# Side-chain swaps in a minibinder against the glycine cleavage system H protein

The target is an ecdysozoan H protein, the lipoyl-bearing carrier of the glycine cleavage system. The site considered here consists mostly of strands, with adjoining loops and a little helix, and mixes hydrophobic with charged side chains.

The target sequence is: MDTYRVFRMMFLARLSSLSSVVLASSQRRYTKKHEWISVEDKVGIVGISEYALLGDIVYVELPEPDTELKAGDTAAAVESVKAASDVYSPVSGIVTARNTELEDKPALINKSCYEKGWIYKMTVKEPSELEELMDENAYKAFVKKEEEASH

The starting design, a 70-residue minibinder, is: SLEEARLAVMAEIQELIEETEAEKKTELEKIQKYMDTDPKLVKNAKKQVKAYIKILKYLKEQYQILEDAQ

In silico complex, binder last:
Amino acid sequence: MDTYRVFRMMFLARLSSLSSVVLASSQRRYTKKHEWISVEDKVGIVGISEYALLGDIVYVELPEPDTELKAGDTAAAVESVKAASDVYSPVSGIVTARNTELEDKPALINKSCYEKGWIYKMTVKEPSELEELMDENAYKAFVKKEEEASH
Amino acid sequence: SLEEARLAVMAEIQELIEETEAEKKTELEKIQKYMDTDPKLVKNAKKQVKAYIKILKYLKEQYQILEDAQ
């Protein structure tokens, strides 16, 4: 009895861990301007990839919470000494949070673009807009083509 | 002429854009250099960068309007 319970609990813990890994592997979707979005529980987390950047970011203009965005609207801006880049919203929705850590540590966008360097969170008003974005494999191919064209 | 006036105003706007870009770059250099050592200087520089971004957006919009007007 006790041995069976221990094995069953260990098996269930492994299934729970595997479930967590599968959920954590939700793919990011990308725009041609190097924005990414990851959606969990109808909330999109938005950032930019390393291919958007021309140097260390020293200033970020974050969106105000409750701002309504249409897909393609300017949501944020990033500044390096060398260049500026607008961040365009990948999808339509309403801003629910912004990463205020970027006010003091803007270089997190360079150092940790997919994790600590997220820029804002938003509702996803029109989920079908996600289908128009590139998945990971399509984005890798797109970046490779872009690198070849710039040569 | 009207065309000469349009082009002259566009040239003045372009000069203002270039000057404002240079001033913004100076403030960004201050942020980069002093981010960890002088919080008051950095705070003031960020405030200036924010103002310059707004000014540049306005100037570029005005330039585009004049360019589209022929």

All structures and effects on binding described here come from computed models of the complex, and none is measured.

At the start, the binder's first helix lies against target Val58, Glu79 and Val81, while its second covers target Tyr59 and reaches Glu79 and Glu103. Each design is made from the best one so far, the incumbent, and compared with it.

## 1. L28V/L41V/I53Y

Carrying L28V/L41V/I53Y, the modelled complex appears far more stable than that of the starting design. Binder Ile53 rests against target Tyr59 and Glu79. Tyrosine keeps both contacts, extends to target Glu61 and Ala77, and hydrogen-bonds to Glu79, so its ring and hydroxyl plausibly suit this partly aromatic, partly acidic patch.

Shortening binder Leu28 to valine retains target Glu79 but gives up Val58 and Val81, while position 41 has no steady contact in either form. Elsewhere in the binder, Ile31 gains target Tyr59, Lys24 stops packing against Glu79, and Lys25 and Glu29 stop packing against Val81. This comparison cannot divide the credit, and all three swaps are carried forward.

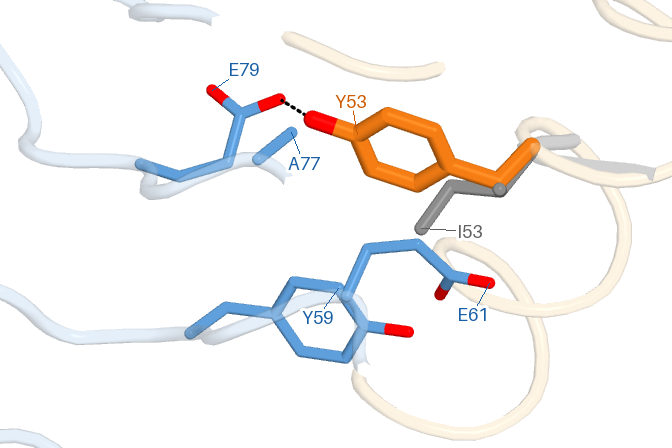
I53Y is shown with the old binder laid onto the new pose, the old side chain gray, the new one orange, and target Tyr59, Glu61, Ala77 and Glu79 blue. The close-ups each come from a single predicted structure, whose polar contacts are dashed; some don't hold up in repeat predictions, and the text doesn't count them.

## 2. K24I/V28T/K46S

The predicted outcome of K24I/V28T/K46S is a large loss of binding. In the incumbent, binder Lys24 forms a salt bridge with target Glu79, which binder Val28 also touches. Binder Lys46 lies against target Tyr59 and hydrogen-bonds to the Glu103 backbone. The variant cannot be placed reliably, so its contacts are unknown, but isoleucine cannot form the salt bridge and serine is probably too short to stand in for lysine.

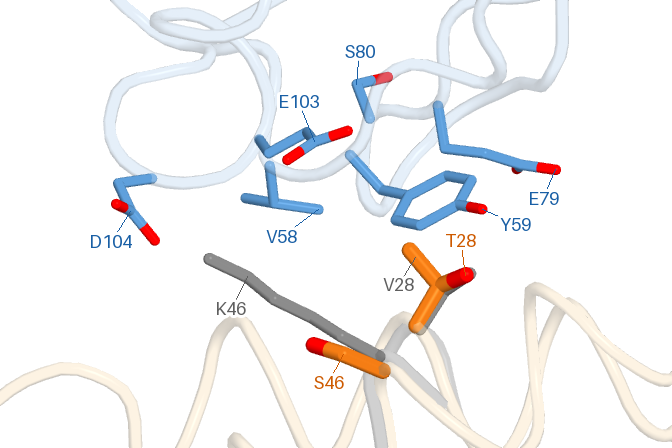
K46S and V28T are laid onto the earlier pose, near target Tyr59, Glu79 and Glu103.

## 3. K25R/Q32A

K25R/Q32A is likely an improvement in predicted binding. Binder Lys25 only grazes target Val81, whereas arginine forms a salt bridge with target Glu79, hydrogen-bonds to the backbone of Ser80 and Val81, and rests on Ala83. A guanidinium group is well suited to engaging several acceptors at once. Meanwhile, alanine at binder position 32 trades glutamine's packing against target Val81 for faint contact with Val58 and Val81. Both swaps are kept, although their separate effects are unresolved.

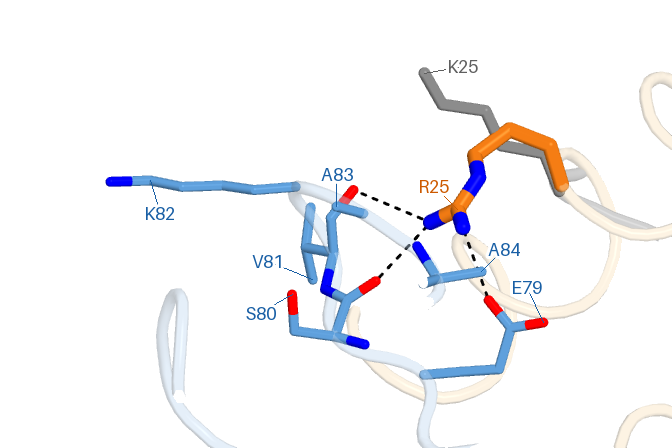
K25R is shown beside target Glu79, Ser80, Val81 and Ala83.

## 4. K46M/V49F

With K46M/V49F, the predicted complex appears far less stable than the incumbent's. Binder Lys46 and Val49 both lie against target Tyr59, and no dependable pose emerges once they are replaced. Methionine cannot donate lysine's hydrogen bond to the target Glu103 backbone, and phenylalanine may crowd the tyrosine. Either could be responsible.

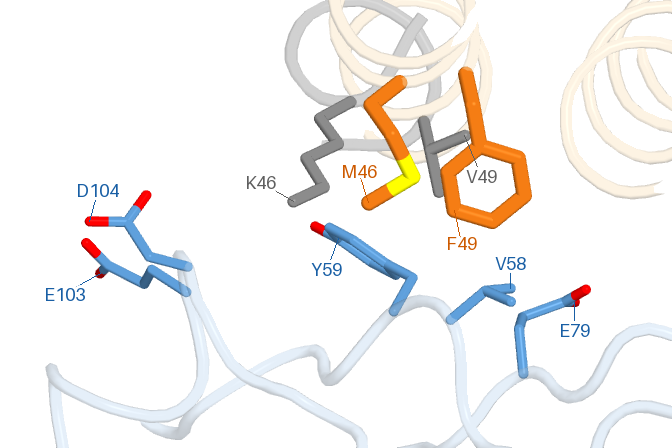
K46M and V49F are shown with target Val58, Tyr59 and Glu103.

## 5. K24H/I31Y/K50I

The computed outcome of K24H/I31Y/K50I is a steep loss of binding. Histidine, being mostly neutral, is probably a poor substitute in binder Lys24's salt bridge to target Glu79, and tyrosine may not fit where binder Ile31 meets target Val58 and Tyr59. Binder Lys50 sits near the like charge of target Arg98, but any relief from removing it does not rescue the design, whose placement is uncertain.

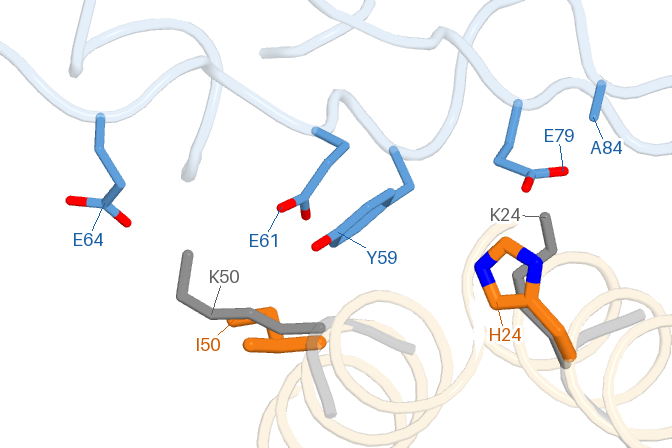
K50I and K24H are laid onto the earlier pose, near target Tyr59, Glu61, Glu64 and Glu79.

## 6. K24N/V28N/K46R

K24N/V28N/K46R is likely a major setback for predicted binding. The models settle on no trustworthy arrangement. The asparagines remove both a positive charge and a nonpolar contact from beside target Glu79. Arginine preserves the charge at binder position 46, though perhaps not lysine's fit against target Tyr59 and Glu103.

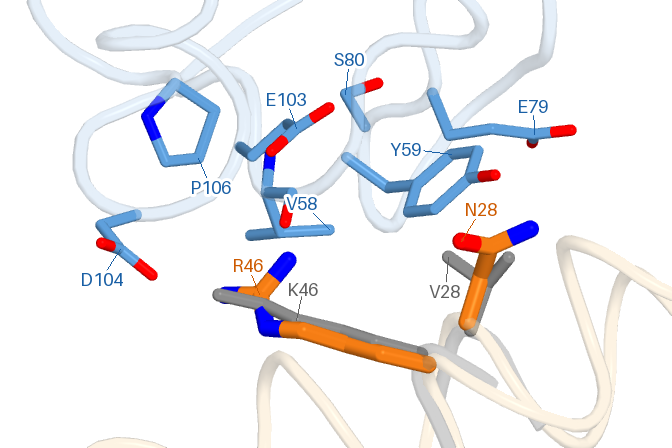
K46R and V28N are laid onto the earlier pose, near target Tyr59, Glu79 and Glu103.

## 7. E23L

Carrying E23L, the modelled complex appears about as stable as the incumbent's. Neither glutamate nor leucine at binder position 23 makes steady contact with the target, which fits the lack of effect. Binder Arg25 loses its packing against target Ala83 at no evident cost. The swap is not retained.

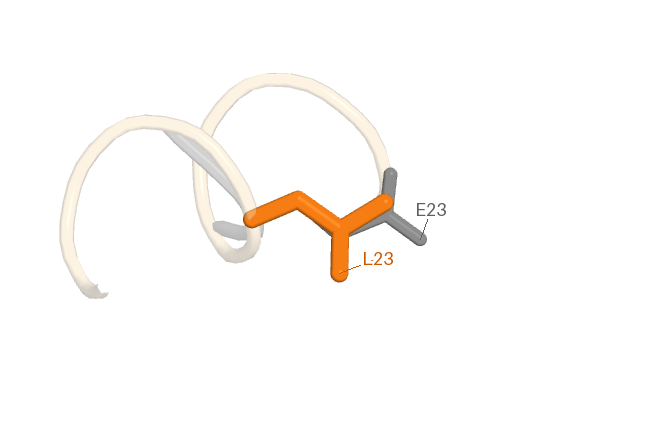
E23L is shown with no target residue close enough to draw.

## 8. V28I

The expected outcome of V28I is no real change in binding. Isoleucine keeps valine's contact with target Glu79 and also reaches Tyr59. The position seems to accommodate a slightly larger β-branched side chain without profiting from it, and valine stays.

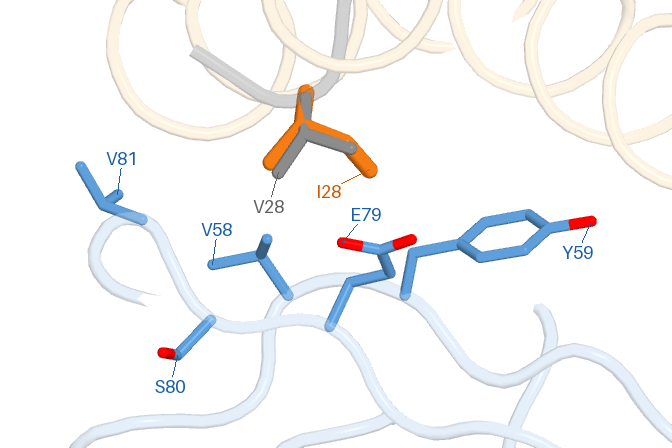
V28I is shown with target Val58, Tyr59 and Glu79.

## 9. I31V/K50L

I31V/K50L is predicted to be a severe setback. Trimming binder Ile31 may weaken its packing against target Val58 and Tyr59, though there is no reliable pose to confirm this. Alternatively, binder Lys50 may be useful despite the nearby target Arg98, since the acidic Glu61 and Glu64 also lie in that part of the target.

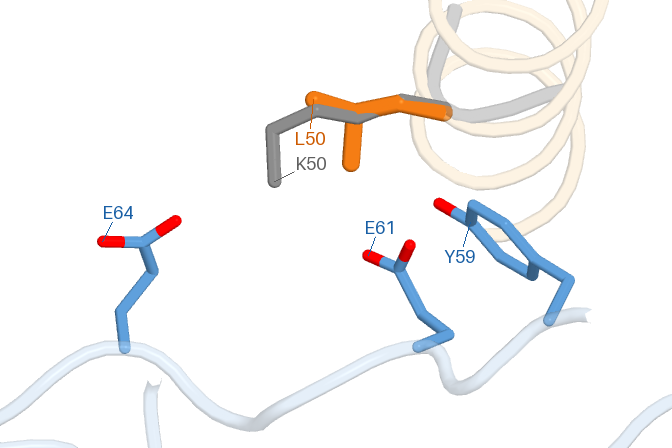
K50L is laid onto the earlier pose, near target Tyr59, Glu61 and Glu64.

## 10. V49S

Carrying V49S alone, the predicted complex appears much less stable than the incumbent's. Binder Val49 presses against target Tyr59, and with serine the binder no longer docks convincingly. This single swap suggests that nonpolar cover for the ring matters, and that a small polar side chain cannot supply it.

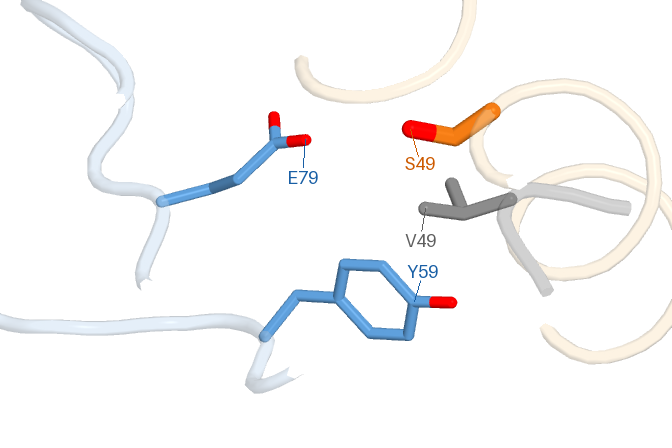
V49S is shown with target Tyr59 and Glu79.

## 11. R25K

The predicted outcome of R25K is essentially unchanged binding. Lysine keeps a hydrogen bond to the target Val81 backbone but lacks arginine's contacts with Glu79, Ser80 and Ala83. Those contacts thus seem to be worth little, and Q32A may have contributed more to design 3 than its faint contacts imply. Arg25 remains in the incumbent.

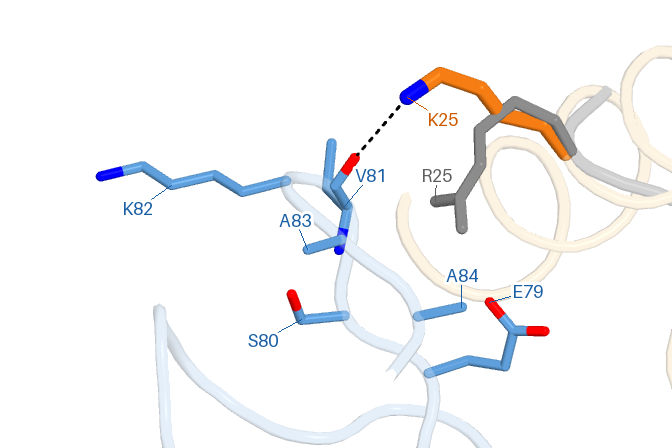
R25K is shown beside target Glu79, Ser80, Val81 and Ala83.

## 12. V9R

V9R is likely an improvement in computed binding. Neither residue at binder position 9 touches the target steadily, so the contacts do not explain the gain. Arginine might favor the helix or add long-range attraction to the site's acidic residues, but both ideas are conjecture. This design becomes the incumbent.

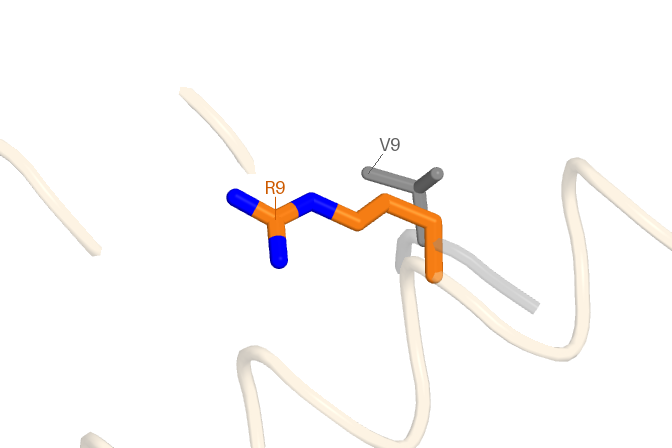
V9R is shown with no target residue near enough to draw.

## 13. I31L/K50H/Y53R

With I31L/K50H/Y53R, the modelled complex appears less stable than the incumbent's. Binder Leu31 retains target Val58 and Tyr59, and binder His50 brushes Tyr59, replacing a lysine near target Arg98. Binder Arg53 keeps Tyr59 and forms salt bridges with target Glu61 and Glu79, but loses tyrosine's packing against Glu61, Ala77 and Glu79. Binder Lys24 also gains packing against Glu79, and binder Lys46 a salt bridge to target Asp104.

Exposed ion pairs must compete with water and may not repay the loss of a well-seated ring, although the other two swaps could share the blame.

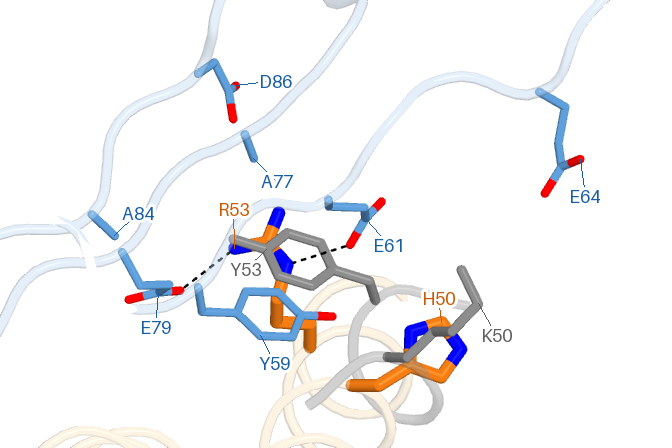
Y53R and K50H are shown with target Tyr59, Glu61, Ala77 and Glu79.

## 14. V28T/I31R/K46T

The expected outcome of V28T/I31R/K46T is a large loss of binding. Without a credible pose, the reasons must be inferred from the incumbent. Arginine would bring charge against target Val58 and Tyr59, binder Thr28 would make the contact with target Glu79 more polar, and binder Thr46 is probably too short to reach target Glu103.

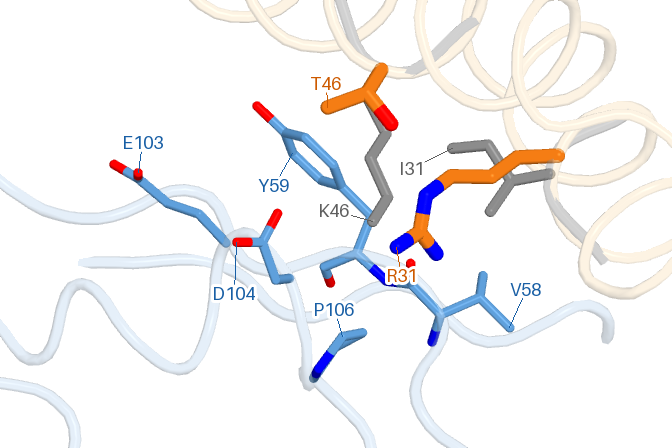
I31R and K46T are laid onto the earlier pose, near target Val58, Tyr59 and Glu103.

## 15. K24R/R25D/V28K

K24R/R25D/V28K is likely a serious setback for modelled binding. In the current incumbent, binder Arg25 only skims the target from Val81 to Ala84, so it has little direct contact to lose. Aspartate could nevertheless repel target Glu79, and the larger side chains at binder positions 24 and 28 could disturb the salt bridge and packing there. The variant's own pose is too uncertain to tell.

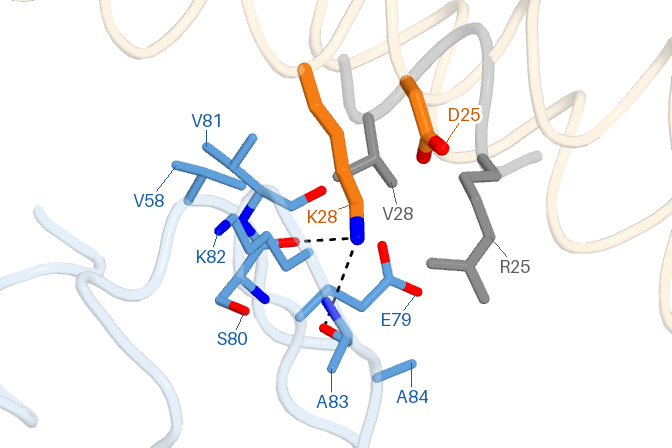
V28K and R25D are shown with target Val58, Glu79, Val81 and Lys82.

## 16. V28L

Carrying V28L, the predicted complex appears far less stable than the incumbent's. Leucine touches target Val58 and Tyr59 as well as Glu79, but binder Ile31 loses its contact with Tyr59. Since isoleucine is tolerated in design 8, shape is a likelier cause than size: leucine branches farther from the backbone and may displace its neighbor. This reversal also suggests that L28V contributes to the gain in design 1.

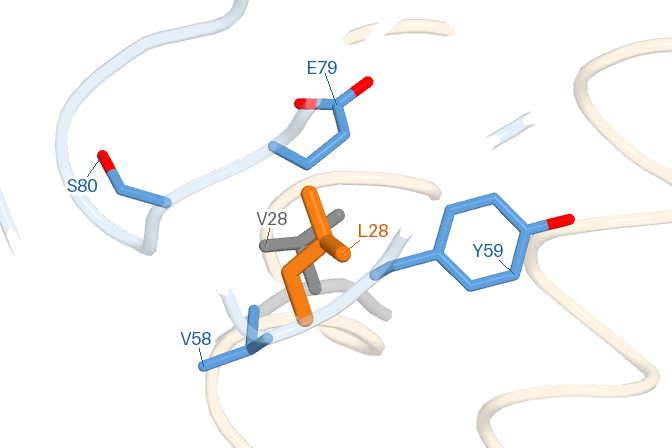
V28L is shown with target Val58, Tyr59 and Glu79.

## 17. R25A/K50M

The computed outcome of R25A/K50M is a heavy loss of binding. Binder Arg25 has only glancing contacts and binder Lys50 lies near target Arg98, so the incumbent's contacts do not explain why the variant finds no secure pose. Losing two positive charges beside an acidic surface is one possibility. Every design replacing Lys50 fares worse, but none changes it alone.

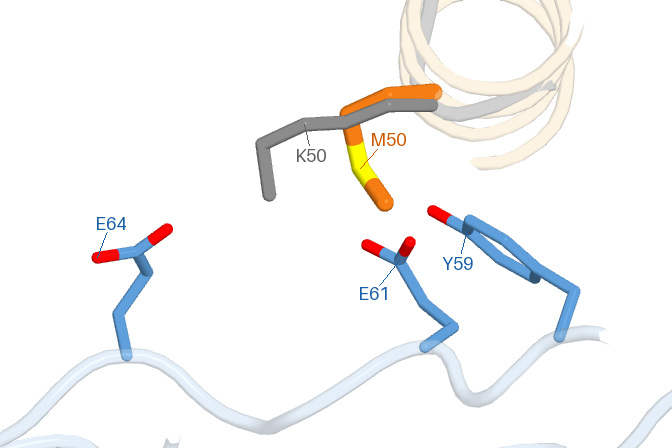
K50M is laid onto the earlier pose, near target Tyr59, Glu61 and Glu64.

## What the predictions favor

The best design overall is design 12, which carries V9R/K25R/L28V/Q32A/L41V/I53Y. Its interface is modelled with confidence, and its predicted binding is far better than that of the starting design.

Its sequence is: SLEEARLARMAEIQELIEETEAEKRTEVEKIAKYMDTDPKVVKNAKKQVKAYYKILKYLKEQYQILEDAQ

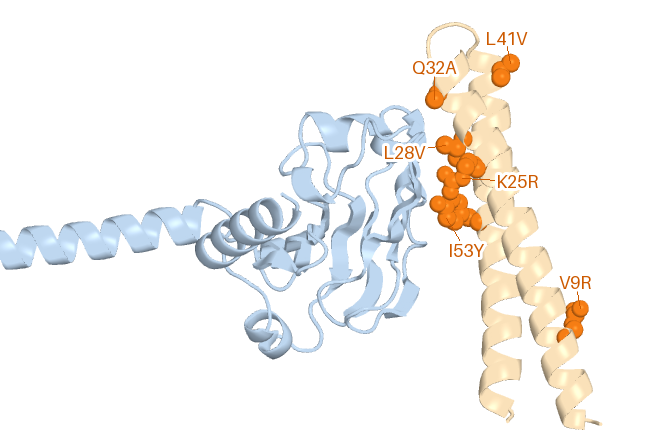
The whole final complex is shown with the target pale blue, the binder pale orange, and side chains that differ from the start as orange spheres.

The predictions favor a binder organized around target Tyr59 and Glu79. Nonpolar side chains from the binder cover the target's Val58 and Tyr59, with Met35 on the first, Val49 on the second and Ile31 on both. Binder Lys46 supplies a long chain that lies against Tyr59 and hydrogen-bonds to the target Glu103 backbone. At target Glu79, the binder offers a positive charge from Lys24, a β-branched hydrophobic residue (valine or isoleucine) at position 28, and a hydrogen-bonding aromatic ring from Tyr53. Arginine and lysine serve about equally at binder position 25, and arginine is preferred to valine at position 9 for reasons the contacts leave open.

The clearest things to avoid in the binder are leucine at position 28 and serine at position 49, each strongly disfavored on its own. On the weaker evidence of combined swaps, the predictions also favor leaving Lys24, Ile31, Lys46 and Lys50 in place, and keeping the packing of Tyr53 over trading it for additional salt bridges.